# Reshaping an antibody against UPF0147 protein JW945_06065

Our target was UPF0147 protein JW945_06065 from a Methanomicrobia archaeon: MEPADKDEVVHRCIEMLDEILGDTTVPRNLRRSAGELKDQLLNDEESLAMRVASVISDFDDLSSNPNTPAHTRAQIWSIVSQLETISGED

We started from this antibody Fv, with each chain numbered sequentially: VH: QVQLVQSGAEVKKPGASVKVSCKASGYPFTFYAMSWVRQAPGQGIEWMGWIAPKIGQANYAQKVQGRVTMTTDRSTSTAYMDLRSLRSDDTAVYYCARGLAYYNSRGWFTEGPFVWGQGTTVTVSS VL: DVVMTQSPLSLPVTLGQPASISCRSSQSLLNSNGPNYINWFQQRPGQSPRRLIYKTSNRSSGVPDRFSGSGSGTDFTLKISRVEAEDVGFYYCMQASGKRWTFGGGTKVEIK

Predicted starting complex, target first:
């Protein structure tokens, strides 16, 4: 995958995280988690591979949790699935 | 490497059901959408539906809504398509196809399926 | 559902010449924050379909640069800059916005 393609995926995931952050129908703890994961994904002191793996690890189980609102589960799954496409070495 | 291997050909009578399997390997199964499409002899491609394995959401084409069920078994990395009340015009090659689907405030989008199974011929005849 | 109409249905072409396939949607597919979600597939005789183009204009890995996609709103085009013998087959567009996705009816490309 070209570096520009990886940057596009990251940018899109940031936009999706921002949508979660601004959605008051999402429980406060999930909005806080989205903010932390956004910060982690933007942390340029770590490799992209490390940032992506960490976000996938923290976010994956929330996508199947029945207590998470259905639209939020879809958003979370979508973020994780896209990040998986660019996971691996820098 | 990424592979989708489908179950073998089926011959059915009108009114029966068919369940086609699609065993996936070489990728993290639950992170990708699985689509099902079909192609009748000499005809174009018809999308039937897709399923998001991790969240359990399935979406079906209007033409088959009510007759089709798509499921997955995450422990075997296998997707299934169950089509009921078969008619002769359900005779087709059925494909599973892996793609990427994502959801935002505007709804669902896909970059289209890009890994395809080998196809399963289903023949419905009296 | 969104209806995708392809033209022409049959496209006889001369080797080395350009070819163009049109796809029109029954309603606008504009996305305010991104490209229209139109995909193009090639199906060679006896084979499974192969994705050529995604998100209107992005070539899939391994697809030659003689293939290009363009369009916006309701009108979309797949172009082959110089047709080769291996390009014979059927071509399908697909709209992929929303939860119900639809294919165009297909265009048969053949060498005349």
């Amino acid at each position: 995958m070209e570096p520009a393609d990886k940057d596009e995926v990251v940018h899109r995931c940031i936009e999706m995280l921002d949508e979660i952050l601004g959605d008051t129908t999402v429980p406060r703890n999930l909005r806080r988690s989205a903010g932390e994961l956004k910060d982690q994904l933007l942390n340029d002191e770590e490799s992209l591979a490390m940032r992506v793996a960490s976000v996938i690890s923290d976010f994956d189980d929330l996508s199947s949790n029945p207590n998470t609102p259905a639209h939020t589960r879809a958003q979370i799954w979508s973020i994780v699935s896209q990040l998986e496409t660019i996971s691996g070495e820098d | 490497q990424v592979q989708l291997v489908q179950s073998g050909a089926e011959v059915k009578k009108p009114g029966a059901s068919v369940k086609v399997s699609c065993k996936a390997s070489g990728y993290p199964f639950t992170f990708y959408a699985m689509s099902w499409v079909r192609q009748a002899p000499g005809q174009g491609i018809e999308w039937m539906g897709w399923i998001a394995p991790k969240i359990g959401q399935a979406n079906y084409a209007q033409k088959v809504q009510g007759r089709v069920t798509m499921t997955t078994d995450r422990s075997t990395s296998t997707a299934y398509m169950d089509l009921r009340s078969l008619r002769s015009d359900d005779t087709a090659v059925y494909y599973c196809a892996r793609g990427l689907a994502y959801y935002n405030s505007r709804g669902w989008f896909t970059e289209g399926p890009f890994v395809w199974g080998q196809g399963t011929t289903v023949t419905v005849s009296s | 559902d969104v209806v995708m109409t392809q033209s022409p249905l049959s496209l006889p072409v001369t080797l080395g010449q350009p070819a163009s396939i049109s796809c029109r949607s029954s309603q606008s597919l504009l996305n305010s924050n991104g490209p229209n979600y139109i995909n193009w597939f090639q199906q060679r005789p006896g084979q499974s379909p192969r994705r050529l183009i995604y998100k209107t204009s992005n070539r899939s890995s391994g697809v030659p640069d003689r293939f290009s996609g363009s369009g916006s709103g309701t009108d979309f085009t797949l172009k082959i800059s110089r047709v080769e013998a291996e390009d014979v087959g059927f071509y399908y567009c697909m709209q992929a916005s929303g939860k119900r996705w639809t294919f165009g009816g297909g265009t048969k490309v053949e060498i005349k």

Every structure and every effect on binding here was predicted by computer, and none was measured.

## 1. Heavy-chain Y103F

The first replacement, heavy-chain Y103F, was predicted to be harmless. Like tyrosine, phenylalanine at this CDR-H3 position lay against target H71, A74 and Q75 and kept a backbone hydrogen bond to S78. The hydroxyl therefore seemed dispensable, but with nothing gained, the starting design stayed.

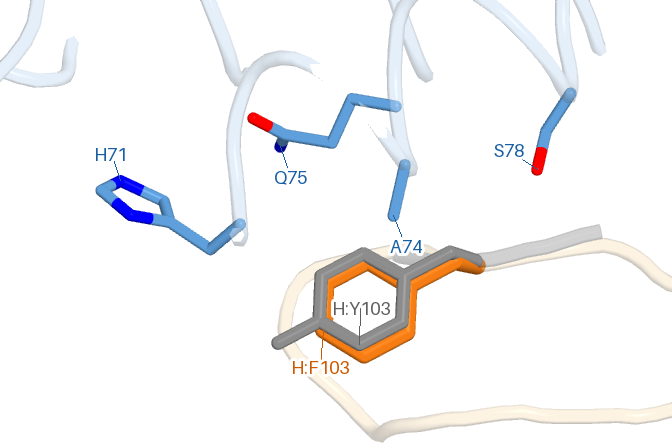
Heavy-chain Y103F, with the old side chain gray, the new one orange, and target H71, A74, Q75 and S78 blue. The close-ups each come from a single predicted structure, whose polar contacts are dashed; a bond that most other predictions lack is treated as absent in the text.

## 2. Heavy-chain F31E, L100F and S105D

Together, heavy-chain F31E, L100F and S105D came out far behind in the prediction. The mutant could not be placed reliably, so our only clues were the old contacts: F31 with target V80, S81 and E84, L100 with target S81 and T85, and S105 with target E19. Both new carboxylates may have been repelled by those glutamates, though the bulkier ring could also have mattered.

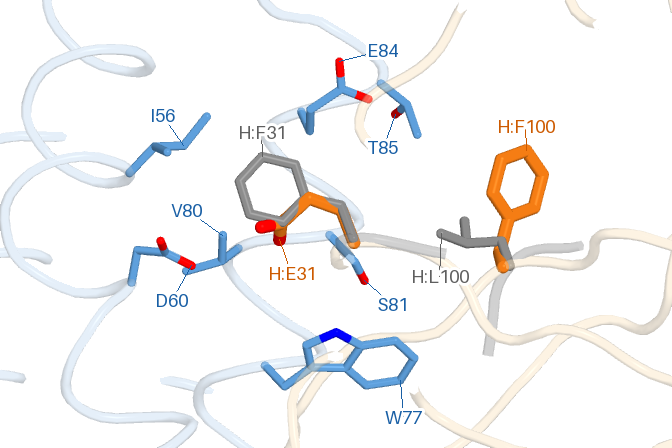
Heavy-chain F31E and L100F, laid onto the earlier pose, near target V80, S81, E84 and T85.

## 3. Heavy-chain F31L, Y32G and S105P

Heavy-chain F31L, Y32G and S105P were predicted to weaken binding greatly, again with no dependable structure. CDR-H1 gave up both rings that had met target E84, and proline lacked the donor groups with which serine could hydrogen-bond to target E19. Any of these losses might have contributed.

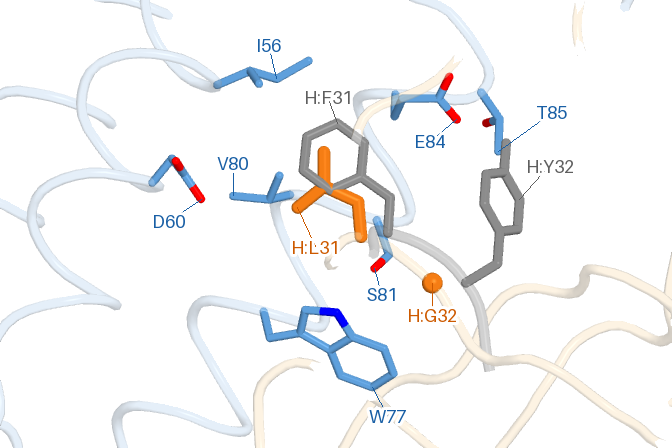
Heavy-chain F31L and Y32G beside target V80, S81, E84 and T85.

## 4. Heavy-chain Y32L

On its own, heavy-chain Y32L was predicted to be very harmful. Tyrosine had hydrogen-bonded to target E84 and rested against E84 and T85, whereas leucine only grazed the surface. New hydrogen bonds from heavy-chain F31 and Y102 did not compensate, suggesting that this site needed a ring, a hydrogen-bond donor of sufficient reach, or both.

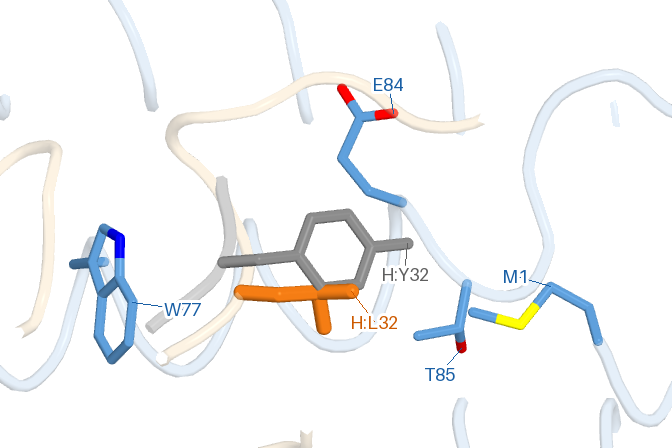
Heavy-chain Y32L with target W77, E84 and T85.

## 5. Heavy-chain A52L

Heavy-chain A52L fell far behind the starting design in the prediction. This CDR-H2 alanine had sat against target W77. The mutant gave no trustworthy arrangement, but a plausible reading was that a space suited to a methyl group could not hold leucine.

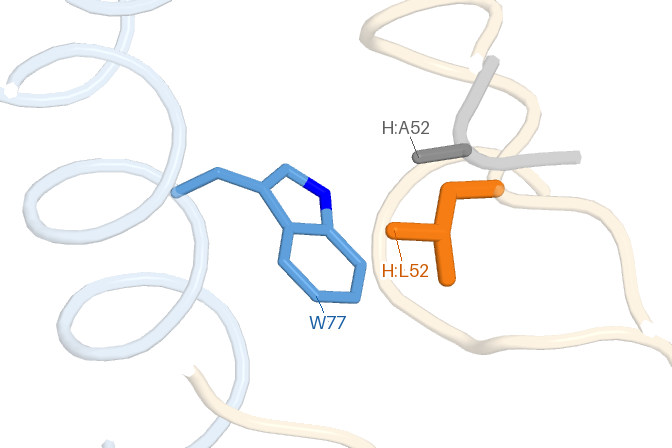
Heavy-chain A52L next to target W77.

## 6. Heavy-chain A33L and Y103F, light-chain K55N

Combining heavy-chain A33L and Y103F with light-chain K55N left predicted binding about the same, and none was kept. Heavy-chain position 33 still only brushed target W77, and F103 preserved the tyrosine's contacts. The light-chain replacement removed a salt bridge to target E8 but also a positive charge near target R12, so those effects may have cancelled.

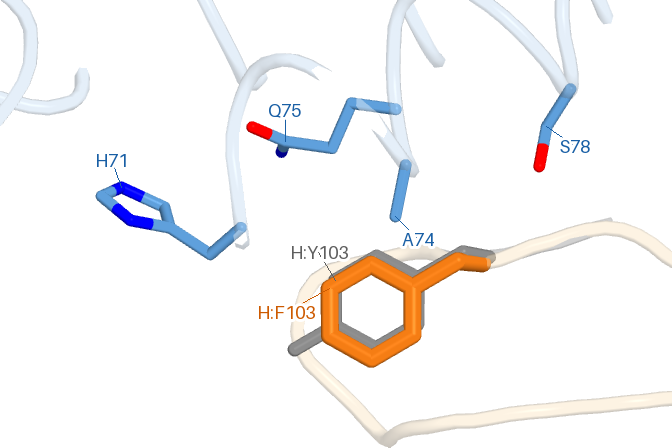
Heavy-chain Y103F against target H71, A74, Q75 and S78.

## 7. Heavy-chain F31L

Heavy-chain F31L was predicted to weaken binding. Leucine still met target S81 and E84 but no longer V80. Its neighbours loosened too: heavy-chain P28 lost its packing against target E84, as did Y32 against target E84 and T85. The larger ring may have helped seat this version of CDR-H1.

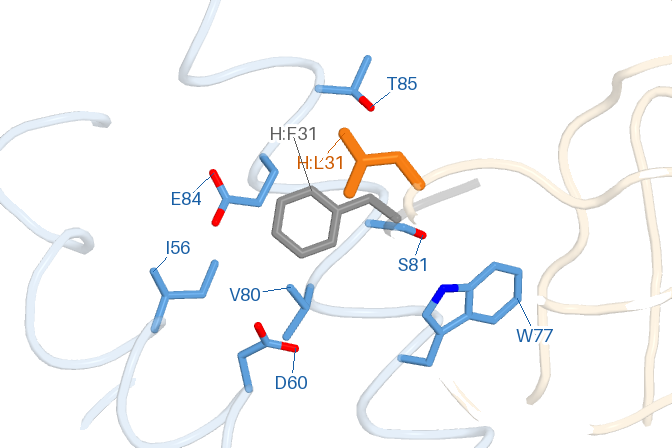
Heavy-chain F31L among target V80, S81, E84 and T85.

## 8. Heavy-chain I55L

Heavy-chain I55L came out ahead in the prediction and became the best design so far. Both isomers touched target R73, A74 and W77, so the local contacts did not explain the gain. Moving the branch may have let the antibody settle differently: heavy-chain F31 traded packing for a backbone hydrogen bond with target S81, and heavy-chain Y102 gained a hydrogen bond to target R12.

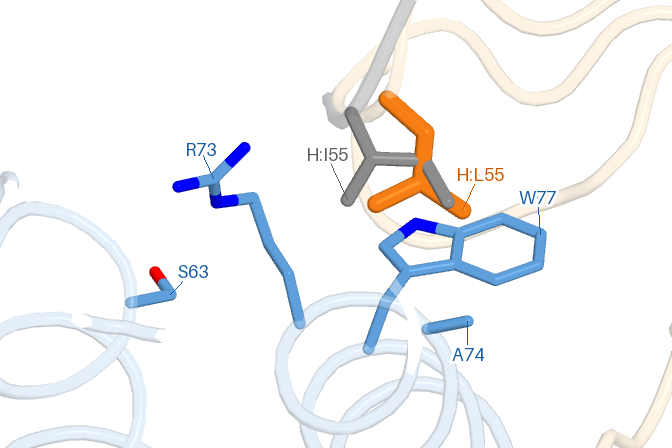
Heavy-chain I55L with target R73, A74 and W77.

## 9. Heavy-chain P28E, L55A and S105D

On that new background, heavy-chain P28E, L55A and S105D were predicted to be severely harmful. No reliable complex emerged. Alanine shortened the side chain that had covered target R73, A74 and W77, while the acids replaced partners of target E84 and E19. Lost packing and charge repulsion were both plausible, and could not be separated.

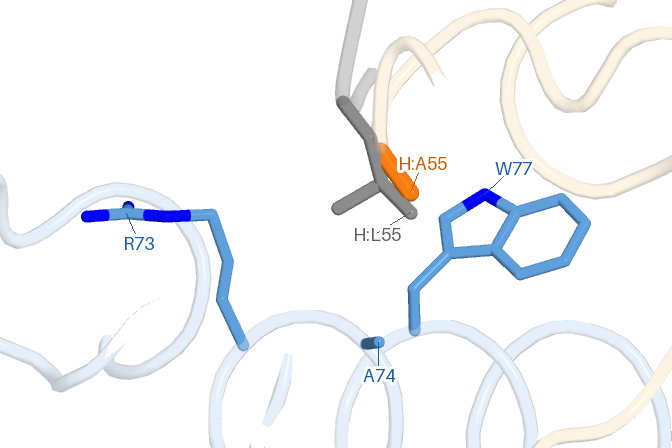
Heavy-chain L55A facing target R73, A74 and W77.

## 10. Heavy-chain Y32H

Heavy-chain Y32H was predicted to strengthen binding, and it joined I55L in the best design so far. Histidine gave up contact with target T85 but lay against and hydrogen-bonded to both S81 and E84. Nearby, heavy-chain R98 formed a salt bridge with target E84, and heavy-chain L100 shifted from target T85 to Q82. Heavy-chain Y102 reached target S78 while losing its hydrogen bond to R12. A smaller ring that remained polar apparently allowed a closer fit to this helix.

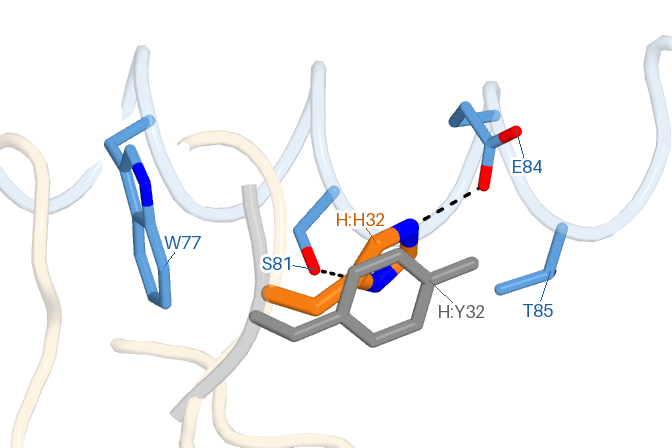
Heavy-chain Y32H alongside target W77, S81, E84 and T85.

## 11. Heavy-chain Y103N

With heavy-chain Y103N, predicted binding weakened sharply, and the antibody's placement became uncertain. Recall that phenylalanine had been tolerated here. The comparison suggested that what mattered was the broad ring across target H71, A74 and Q75, which a small amide could not replace.

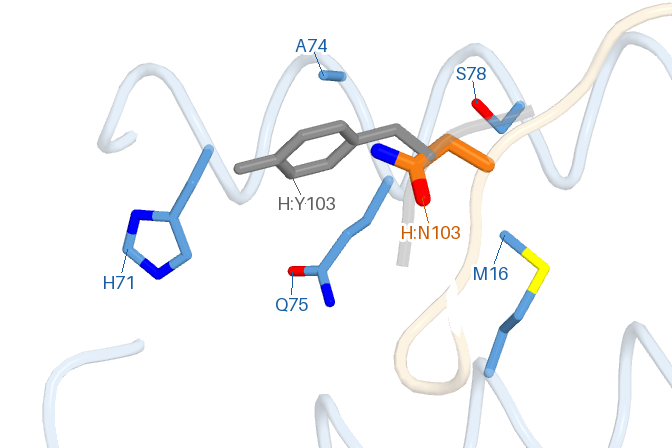
Heavy-chain Y103N, superimposed on the earlier pose, with target H71, A74, Q75 and S78.

## 12. Heavy-chain F31L

Heavy-chain F31L came up again, and this time it was predicted to be harmless, though it was not adopted. Leucine lost the ring's contacts with target I56 and D60 but retained V80, E84 and the backbone hydrogen bond to S81. Why the difference from the seventh mutant? With heavy-chain H32 and L55 present, the loop perhaps depended less on phenylalanine.

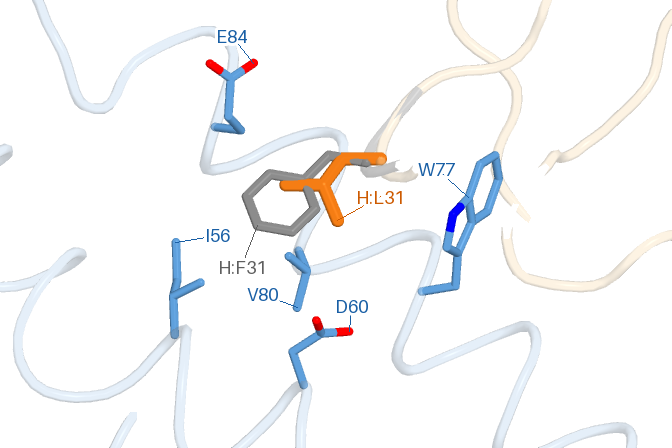
Heavy-chain F31L near target I56, D60, V80 and E84.

## 13. Heavy-chain H32S and K54W, light-chain Y37N

The prediction put heavy-chain H32S and K54W with light-chain Y37N far behind the best design so far. Serine lost histidine's hydrogen bonds to target S81 and E84. Tryptophan spread over target S63, R73 and W77 but sacrificed lysine's salt bridge to D60. The light-chain tyrosine had scarcely reached target E8, making the heavy-chain polar losses the likelier causes.

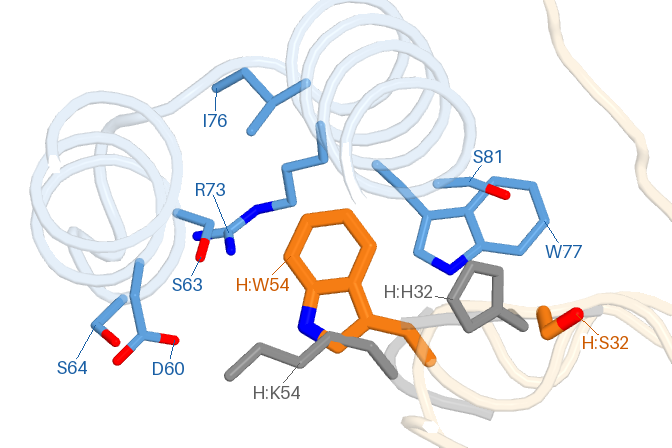
Heavy-chain K54W and H32S with target D60, S63, R73, W77 and S81.

## 14. Heavy-chain Y102H

Heavy-chain Y102H was predicted to be harmful. Tyrosine had spanned target R12, M16, S78 and Q82. Histidine added a hydrogen bond to Q82 but let go of M16 and S78, while heavy-chain L100 slipped from target S81 and Q82 to T85. Here, coverage seemed worth more than an extra polar bond.

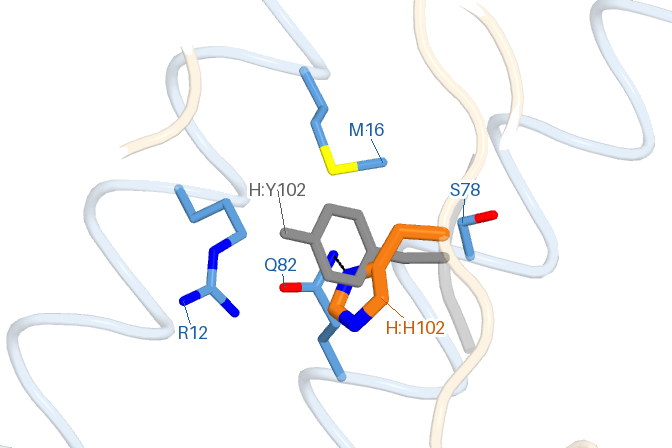
Heavy-chain Y102H among target R12, M16, S78 and Q82.

## 15. Heavy-chain P53I and A101V, light-chain Y37F

As a group, heavy-chain P53I and A101V with light-chain Y37F were predicted to be helpful, and all three were carried forward. Valine pressed against target W77, which alanine had only skimmed in the preceding design. Heavy-chain position 53 remained marginal to that tryptophan, and light-chain F37 made no lasting contact. Some interactions disappeared, including the backbone hydrogen bond from heavy-chain T30 to target W77. Valine's added hydrophobic surface was an appealing explanation, but no mutant isolated it.

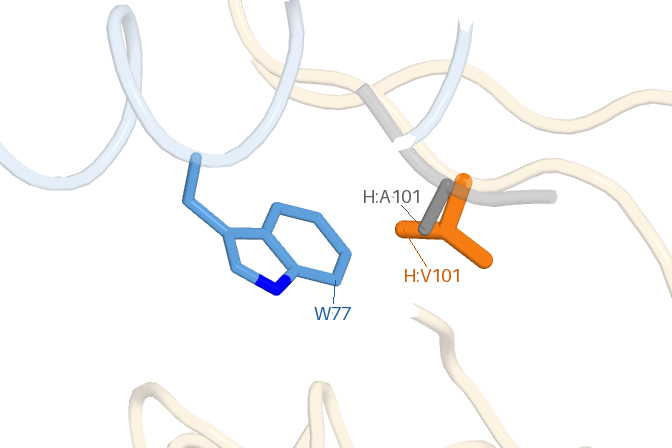
Heavy-chain A101V beside target W77.

## 16. Heavy-chain K54I

Heavy-chain K54I came out behind in the prediction and was dropped. Isoleucine gained contact with target W77 at the cost of the salt bridge to D60. As with tryptophan earlier, hydrophobic packing seemed a poor substitute for that charge pair.

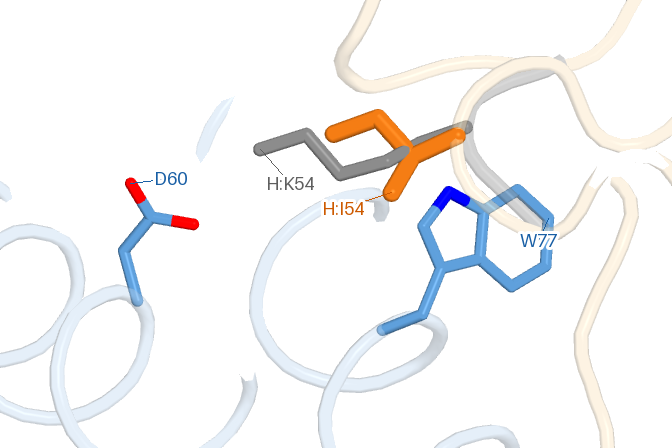
Heavy-chain K54I with target D60 and W77.

## What the predictions favored

The best design overall carried heavy-chain Y32H, P53I, I55L and A101V and light-chain Y37F. It came out far ahead of the start in the prediction, with a confidently modelled interface.

Its sequence was: VH: QVQLVQSGAEVKKPGASVKVSCKASGYPFTFHAMSWVRQAPGQGIEWMGWIAIKLGQANYAQKVQGRVTMTTDRSTSTAYMDLRSLRSDDTAVYYCARGLVYYNSRGWFTEGPFVWGQGTTVTVSS VL: DVVMTQSPLSLPVTLGQPASISCRSSQSLLNSNGPNFINWFQQRPGQSPRRLIYKTSNRSSGVPDRFSGSGSGTDFTLKISRVEAEDVGFYYCMQASGKRWTFGGGTKVEIK

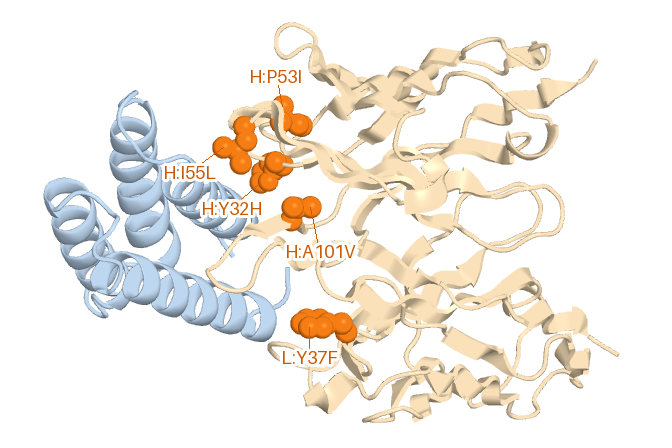
The final complex, with the target pale blue, the antibody pale orange and the replaced side chains as orange spheres.

So what did this target want? Around target W77, the predictions favored closely fitted hydrophobic heavy-chain residues: alanine at 52, leucine at 55 and possibly valine at 101, alongside the untested W108. They also favored broad aromatic rings at heavy-chain 102 and 103, with the hydroxyl optional at 103.

The target's acidic residues were best met by donors and positive charges. Heavy-chain H32 and R98 engaged target E84, heavy-chain K54 paired with target D60, and heavy-chain S105 bonded to target E19, although of these only positions 32 and 54 were tested alone.

On the heavy chain, the predictions argued against bulk at 52, leucine at 32, smaller side chains at 102 or 103, and loss of the charge at 54. More tentatively, they disfavored placing acids opposite target E19 and E84.